Substitutions in a nanobody designed against a MazF protein

The target was a putative MazF protein from Nitrososphaerota, a member of a family known from toxin-antitoxin systems. The site combined exposed strands, neighbouring loops and a small helical segment, offering hydrophobic side chains alongside accessible backbone groups.

Target sequence: MSSSSSSSYSASQRDIVLVPYPFSDLSQAKYRPAIVISNNTYNRKFKDFIAIPLTSNPNTRDHTIPVTSKEMTSGSLTVASVAKVDKVFSLEQRLVVKRYGQLREDVFDKIRAELIKLIN

Starting nanobody sequence: QVQLQESGGGLVQAGGSLRLSCAASGTIFEIIEMGWYRQAPGKERELVAGILNTGYARYADSVKSRFTISRDNAKNTVYLQMNSLKPEDTAVYYCAAYVLDTTIRRYWGQGTQVTVSS

Co-folded model of the target and the binder:
């Protein structure tokens, strides 16, 4: 049988994915790469995932961490970006339109540290 | 570099049905969403339905129970089955495709007229 299009993306922590965001603006599609930050216990249990967006044109460098292909264990990004660690959001896993690859764990440790600073 | 060709529009009586098709051609790039917008005279173009490459479909509230969008990824073609048509559905219907290359670009078709007579 074919595993054709529909697919069920299953989120894994540190995935870099392309999603429609912000999702609330359904009248005008807008797509953004994002890093999955939710852990895999959460990702297996729920249909959502928790993420932070990447941007190539940040308005500020506050709470940002650089992300390029060098920061990934697999896959690549075509545009050098930063992760905007303070812009946490959640979204349904089935809205992921593409997976670019996965972030290195040492870079993810920097994101985790920044998130902890924001809530402590 | 992506061209969209709509077909299937026409004149139909209220309560009737039409099926629109839109085929994308041109340079091979990833099409992440295809959909349909419509524009009635004097109004802004509005989303009718969209479908992601994953099969997830979205609909405007005014059409949700009457229209069905579907997509054949192998043919880069999207379809809009429009049932229970009403005079207020009269508009030019435009196909749209969101294509990922280095960035995401939106392409439009030339539009196809749908006229629903009472």

Numbering runs sequentially along each chain and follows no antibody scheme. Every structure and every effect of a substitution described here came from computation, with nothing measured in the lab.

In the starting model, the nanobody's CDR1 and CDR3 loops gathered around target Tyr31, and binder Glu30 formed a salt bridge with target Lys98. CDR2 lay along target Arg94, Leu95 and Val97, while binder Leu47 and Arg58 met the loop carrying target Leu26. All substitutions were in the nanobody, and each round was built on and compared with the best design so far.

Round 1 put tryptophan in place of Leu52 and leucine in place of Arg58, and gave a much poorer predicted binder. Both positions are in CDR2, where Leu52 had nestled among target Tyr31, Leu95 and Val97, and Arg58 had leaned on target Phe23 and Leu26. The variant could not be placed reliably on the target. Tryptophan may have been too bulky for that patch, though the two effects could not be separated.

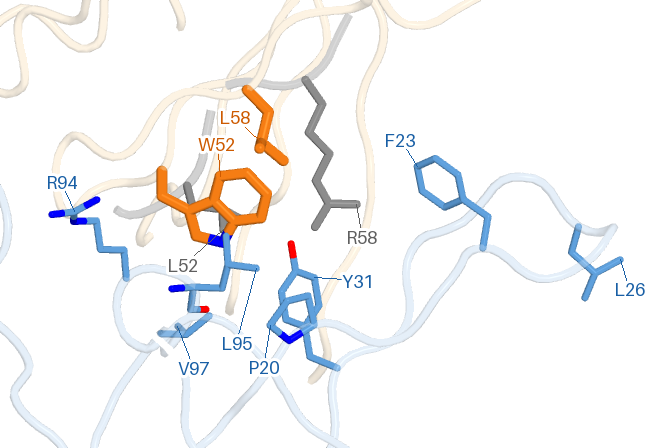
Tryptophan in place of Leu52 and leucine in place of Arg58, with old side chains gray, new ones orange and target residues, including Leu26, Tyr31 and Leu95, blue. Dashes in these pictures mark polar contacts in a single prediction; the discussion ignores those that don't recur across predictions.

Round 2, with methionine in place of Asn53, came out behind in the prediction. This CDR2 asparagine had touched target Val97 and hydrogen-bonded to its backbone. The new binding geometry was uncertain, but methionine lacks an amide, so losing that bond is a plausible cause.

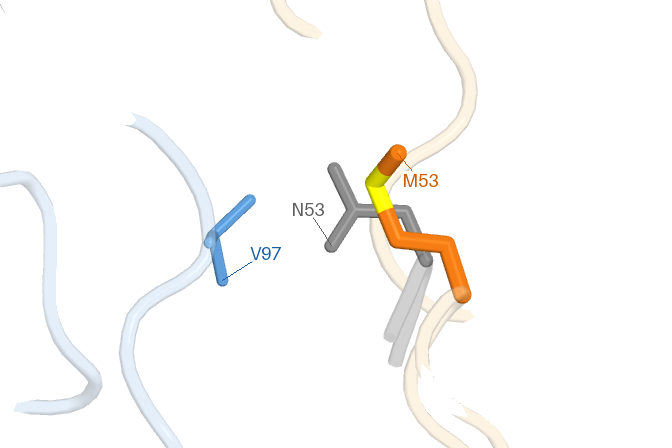
Methionine in place of Asn53, beside target Val97.

In round 3, tryptophan in place of Tyr98 left predicted binding about the same, and was not kept. The CDR3 tyrosine had contacted target Ala29 and Tyr31. Tryptophan retained only Tyr31, and binder Asn53 stopped resting against target Val97, so the larger ring brought no evident benefit.

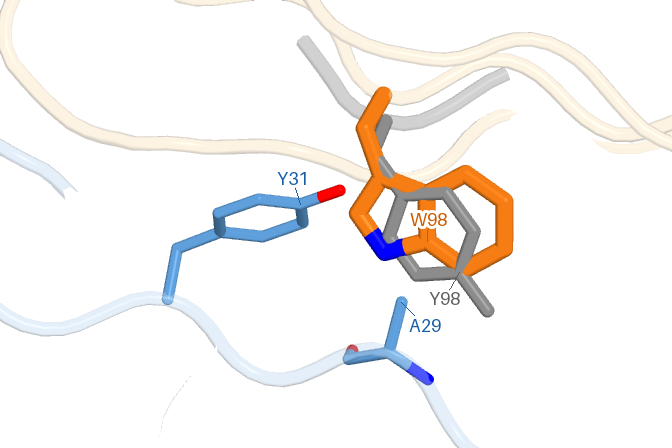
Tryptophan in place of Tyr98, with target Ala29 and Tyr31.

Round 4 combined isoleucine in place of Leu52 with arginine in place of Asn53, for a predicted loss. Both original residues had contacted target Val97, and no dependable arrangement replaced theirs. Isoleucine branches closer to the backbone than leucine, and arginine is much longer than asparagine, so either could have spoiled a close fit.

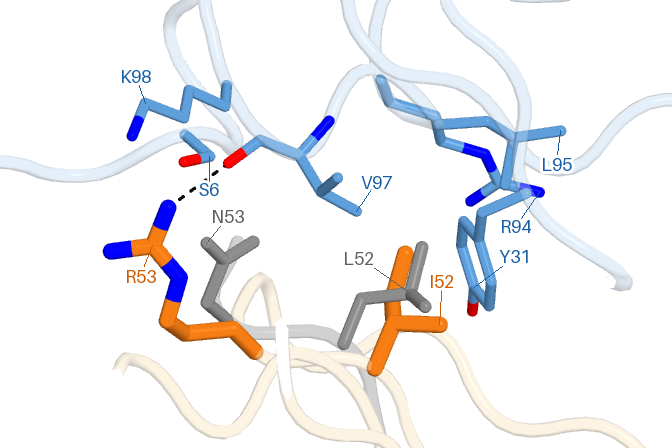
Isoleucine in place of Leu52 and arginine in place of Asn53, near target Tyr31, Leu95 and Val97.

Round 5, with phenylalanine in place of Leu52 and lysine in place of Arg106, was predicted to diminish binding sharply. Arg106 in CDR3 had hydrogen-bonded to target Gln28, and the new contacts were unresolved. Since lysine preserves the charge, the ring at 52 is a tempting suspect, but it was not tested alone.

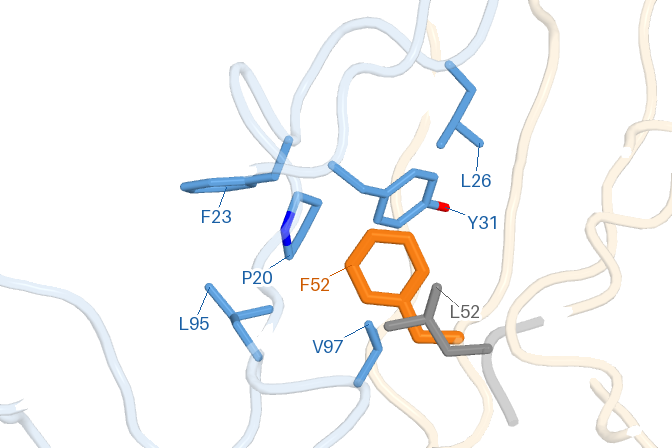
Phenylalanine in place of Leu52, among target Leu26, Tyr31, Leu95 and Val97.

Round 6 introduced aspartate in place of Glu33, leucine in place of Thr54, serine in place of Arg58 and lysine in place of Arg106, and the predicted loss was large. Glu33 had hydrogen-bonded to target Tyr31, and Thr54 to the backbone of target Arg94. Disturbing several polar contacts together may explain why no convincing complex emerged.

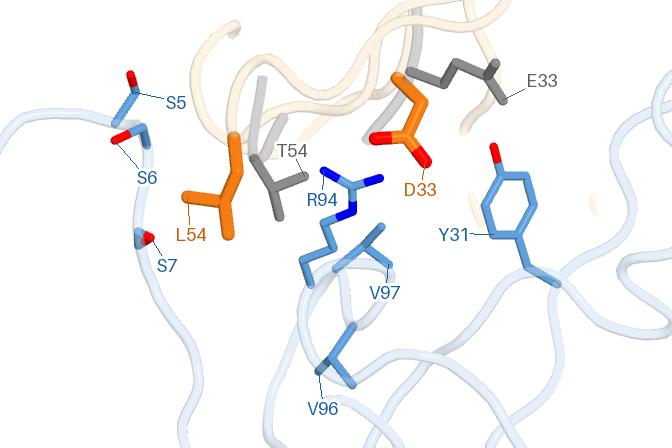
Leucine in place of Thr54 and aspartate in place of Glu33, overlaid on the earlier design's pose near target Tyr31 and Arg94.

Round 7 put leucine in place of Ile32, tyrosine in place of Glu33, valine in place of Thr54 and histidine in place of Tyr56, and came out far behind in the prediction. Ile32 had bridged target Tyr31 and Val97, while Tyr56 had covered target Arg94 and Leu95. Valine resembles threonine but has no hydroxyl for hydrogen bonding. Without a trustworthy structure, that remained only one possible cause.

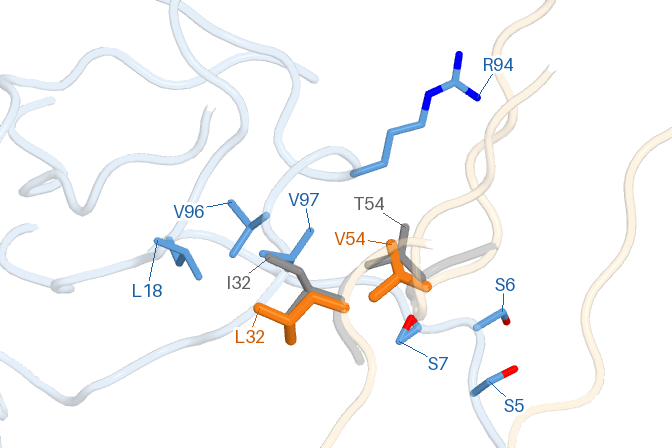
Valine in place of Thr54 and leucine in place of Ile32, overlaid on the earlier design's pose near target Leu18, Arg94 and Val97.

In round 8, serine in place of Tyr98 made a better predicted binder. Serine still touched target Tyr31 but gave up Ala29, and binder Glu33 kept its hydrogen bond to Tyr31 while no longer pressing against it. Meanwhile, binder Arg106 gained a hydrogen bond to the backbone of target Ala29, and binder Leu52 reached target Pro20. Removing the ring may have given its neighbours room to settle. This became the best design so far.

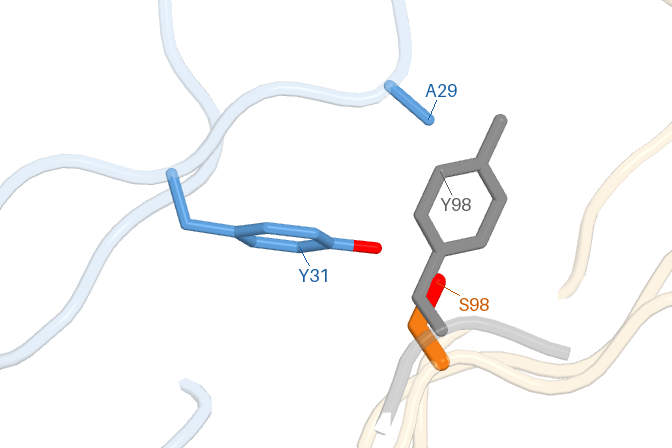
Serine in place of Tyr98, with target Ala29 and Tyr31.

Round 9 added tyrosine in place of Asn53 and asparagine in place of Ile104, at a steep predicted loss. Ile104 in CDR3 had sat against target Leu18 and Tyr31. The variant's position was uncertain, but the pair removed the amide beside target Val97 and made a hydrophobic contact residue polar, both plausibly costly.

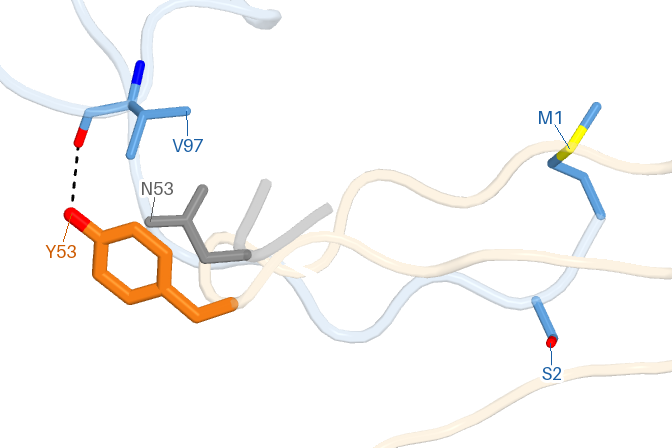
Tyrosine in place of Asn53, with target Met1, Ser2 and Val97.

Round 10 used proline in place of Glu33, tyrosine in place of Asn53, serine in place of Thr54 and asparagine in place of Tyr59, yielding a far poorer predicted binder. Tyr59 had only grazed target Leu26, but Asn53 and Thr54 had both bonded to the target backbone. Altering those two, or constraining CDR1 with proline, could account for the lack of a settled binding mode.

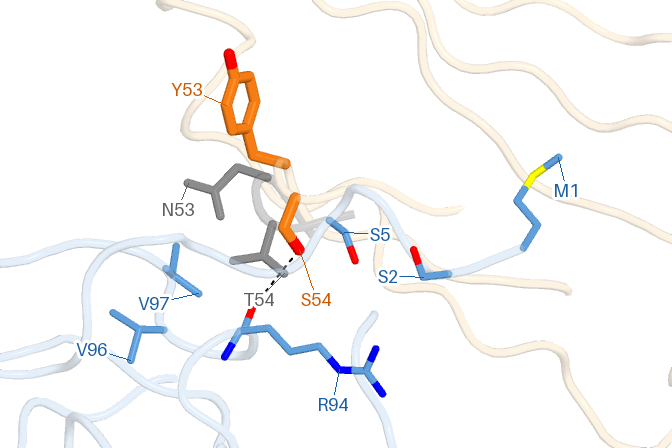
Serine in place of Thr54 and tyrosine in place of Asn53, near target Arg94, Val96 and Val97.

In round 11, arginine in place of Glu30, isoleucine in place of Leu52, glutamate in place of Thr54 and phenylalanine in place of Arg58 were predicted to diminish binding greatly. No new contacts could be assigned with confidence. The charge reversal at 30 would be expected to repel target Lys98, the former salt bridge partner, although three CDR2 contact residues changed too.

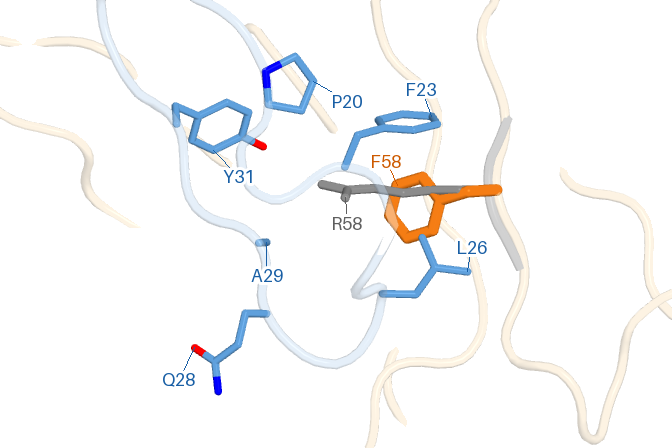
Phenylalanine in place of Arg58, overlaid on the earlier design's pose near target Phe23, Leu26 and Tyr31.

Round 12, with threonine in place of Ile32 and alanine in place of Ile104, fell far behind in the prediction. Both isoleucines had touched target Tyr31, also reaching target Val97 and Leu18 respectively. The complex became poorly defined, perhaps because the smaller side chains left too little hydrophobic surface around that ring.

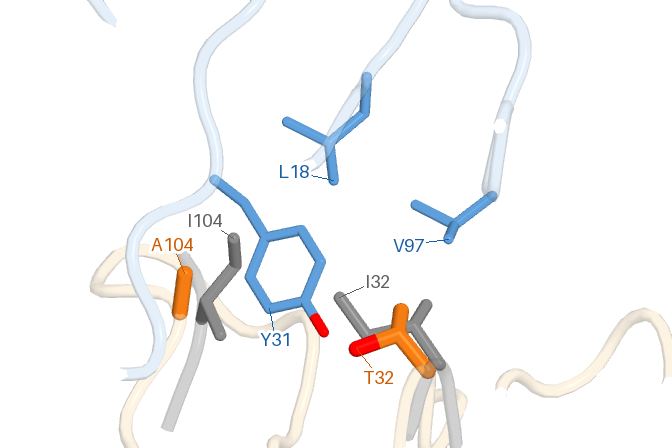
Threonine in place of Ile32 and alanine in place of Ile104, with target Leu18, Tyr31 and Val97.

In round 13, valine in place of Ile104 came out about level in the prediction and was set aside. Valine held target Tyr31 but no longer reached Leu18. The nanobody shifted, losing the contacts with target Pro20 and Ala29 gained in round 8. A slightly smaller hydrophobic residue apparently sufficed.

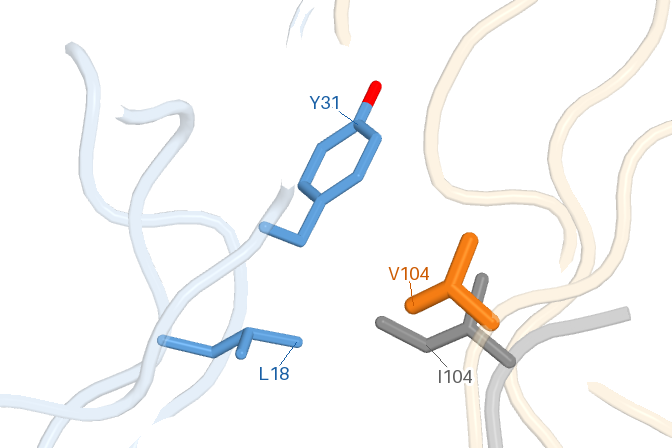
Valine in place of Ile104, with target Leu18 and Tyr31.

Round 14 brought aspartate in place of Glu30, methionine in place of Glu33, asparagine in place of Arg58 and asparagine in place of Thr102, and was predicted to boost binding. The nanobody moved, engaging target Leu26 more fully. Position 33 traded its hydrogen bond to target Tyr31 for contact with Leu26. Where Arg58 had simply leaned on Leu26, Asn58 also bonded to its backbone and touched target Asp25. Binder Leu52 and Tyr56 closed around Leu26 as well, and binder Leu47 met target Ser27.

In exchange, contacts from binder Leu52, Ser98 and Ile104 to target Pro20, Tyr31 and Leu18, respectively, disappeared. Asp30 scarcely reached target Lys98 in this model, and position 102 still only brushed target Thr78. Better burial of target Leu26 probably outweighed the losses, though no single substitution could be credited. All four were carried forward.

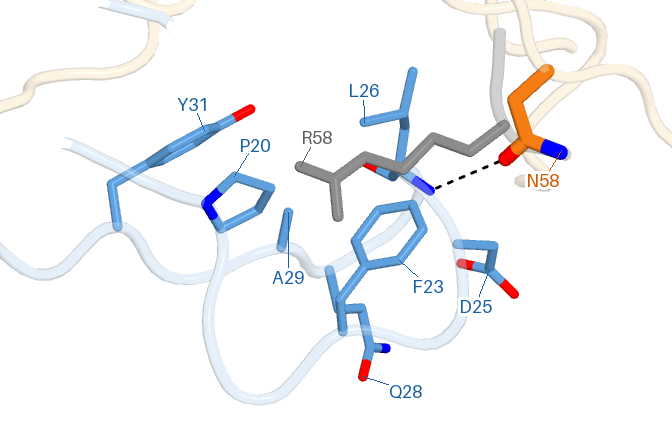
Asparagine in place of Arg58, near target Phe23, Asp25 and Leu26.

Round 15 paired threonine in place of Ile28 with valine in place of Ile104, for a predicted gain. Position 28 in CDR1 had no consistent target contact before or after, and valine touched target Tyr31 just as isoleucine had. The contacts did not explain the gain, and the same valine had been neutral in an earlier background. Both substitutions joined the best design so far.

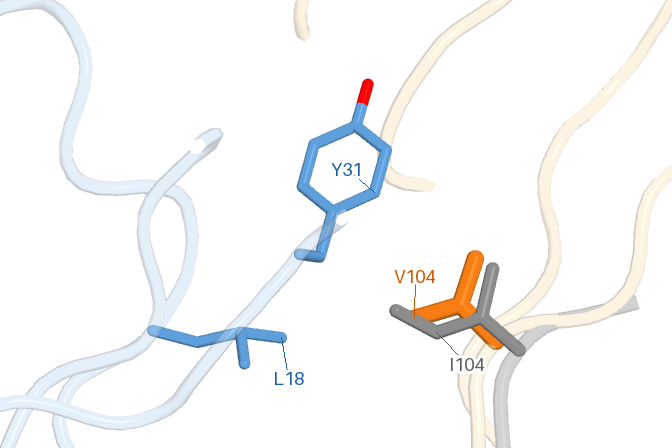
Valine in place of Ile104, beside target Leu18 and Tyr31.

In round 16, methionine in place of Gly50 and tyrosine in place of Arg106 produced a much poorer predicted binder. Gly50 in CDR2 had skimmed target Leu26, whereas methionine met target Phe23. Position 106 exchanged a backbone hydrogen bond at target Ser27 for one at Ala29, plus contact with Gln28. The nanobody shifted, pulling its Leu47 and Leu52 off target Leu26 and its Asn58 off target Asp25. The new contacts seemingly could not repay that loosened grip.

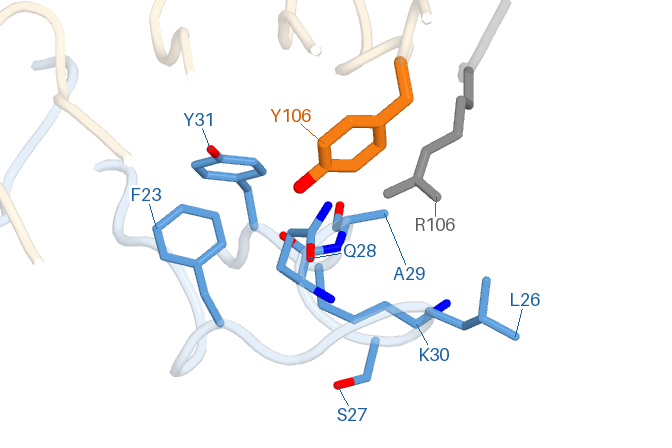
Tyrosine in place of Arg106, near target Ser27, Gln28 and Ala29.

Round 17, with asparagine in place of Leu52 and phenylalanine in place of Leu100, was a large predicted loss. Asn52 kept target Val97 and bonded to the backbone of Arg94, but abandoned Leu26 and Leu95. In CDR3, Phe100 added target Tyr100 to the existing contacts with Leu18 and Lys98. The repositioned nanobody also lost the salt bridge its Asp30 had by then formed with target Lys98, and contacts with target Phe23 and Asp25. A hydrogen bond was probably a poor trade for hydrophobic burial, though either substitution could have contributed.

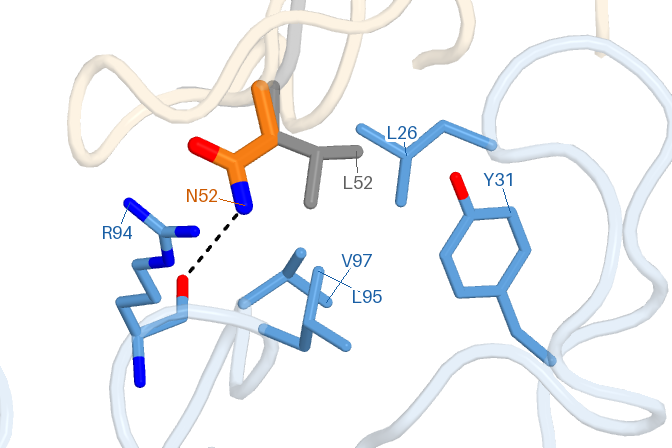
Asparagine in place of Leu52, among target Leu26, Arg94, Leu95 and Val97.

Round 18 put leucine in place of Gly50, tyrosine in place of Leu52, phenylalanine in place of Tyr56 and glycine in place of Asn58, and finished far behind in the prediction. In the shifted complex, Leu50 touched target Leu26 and Tyr52 hydrogen-bonded to target Tyr31. However, binder positions 47, 52, 56 and 58 all lost Leu26, and binder Arg106 lost its bond to target Ser27. Dismantling the cluster around that target loop is the likely explanation.

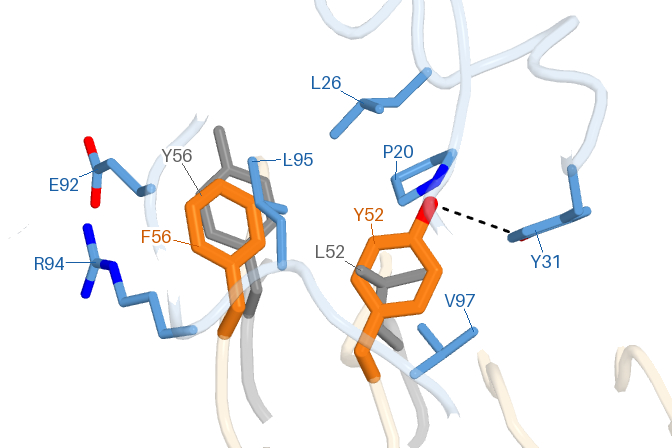
Tyrosine in place of Leu52 and phenylalanine in place of Tyr56, near target Leu26, Tyr31, Arg94 and Leu95.

In round 19, methionine in place of Leu52 and leucine in place of Arg106 were predicted to diminish binding severely. Leu52 had linked target Leu26, Leu95 and Val97, and Arg106 had bonded to the backbone of target Ser27. No reliable placement was found. A leucine side chain cannot make that bond, and flexible methionine may have fitted the patch less well.

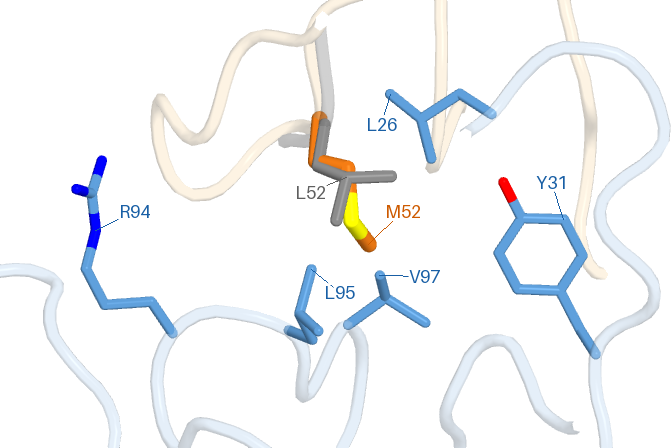
Methionine in place of Leu52, overlaid on the earlier design's pose among target Leu26, Leu95 and Val97.

The best design overall came from round 15 and carried Thr28, Asp30, Met33, Asn58, Ser98, Asn102 and Val104. It was a far better predicted binder than the start, with an interface modelled at moderate confidence.

Final nanobody sequence: QVQLQESGGGLVQAGGSLRLSCAASGTTFDIIMMGWYRQAPGKERELVAGILNTGYANYADSVKSRFTISRDNAKNTVYLQMNSLKPEDTAVYYCAASVLDNTVRRYWGQGTQVTVSS

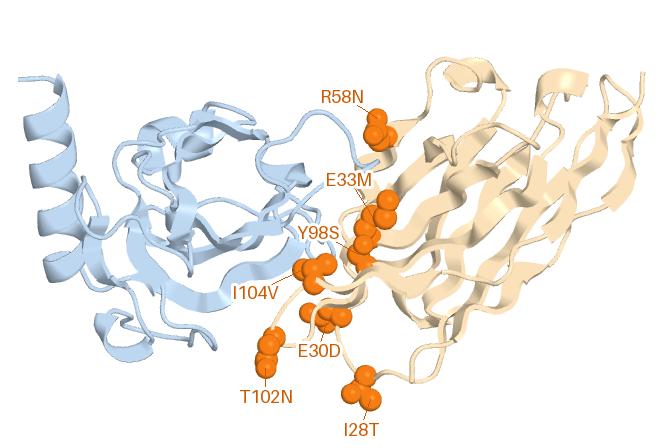
The whole final complex, with the target pale blue, the nanobody pale orange and side chains that differ from the start as orange spheres.

Against this target, the predictions favored enclosing target Leu26 with binder Leu47, Leu52, Tyr56 and Asn58, with Leu52 also spanning target Leu95 and Val97. Around target Tyr31 they favored branched hydrophobic residues at binder positions 32 and 104, and small serine over an aromatic ring at 98. The preferred polar contacts mostly went to the target backbone, from binder Asn53 to Val97, Thr54 to Arg94, Asn58 to Leu26, and both Tyr37 and Arg106 to Ser27. An acidic residue at binder position 30 paired with target Lys98, which binder Leu100 also contacted.

The predictions argued against replacing binder Asn53 with a larger residue, stripping hydrophobic surface from around target Tyr31, or gaining contacts at the expense of target Leu26. Every variant that altered binder Gly50, Leu52, Thr54 or Arg106 was also a poorer predicted binder, so those are sensible residues to keep, although none was changed alone.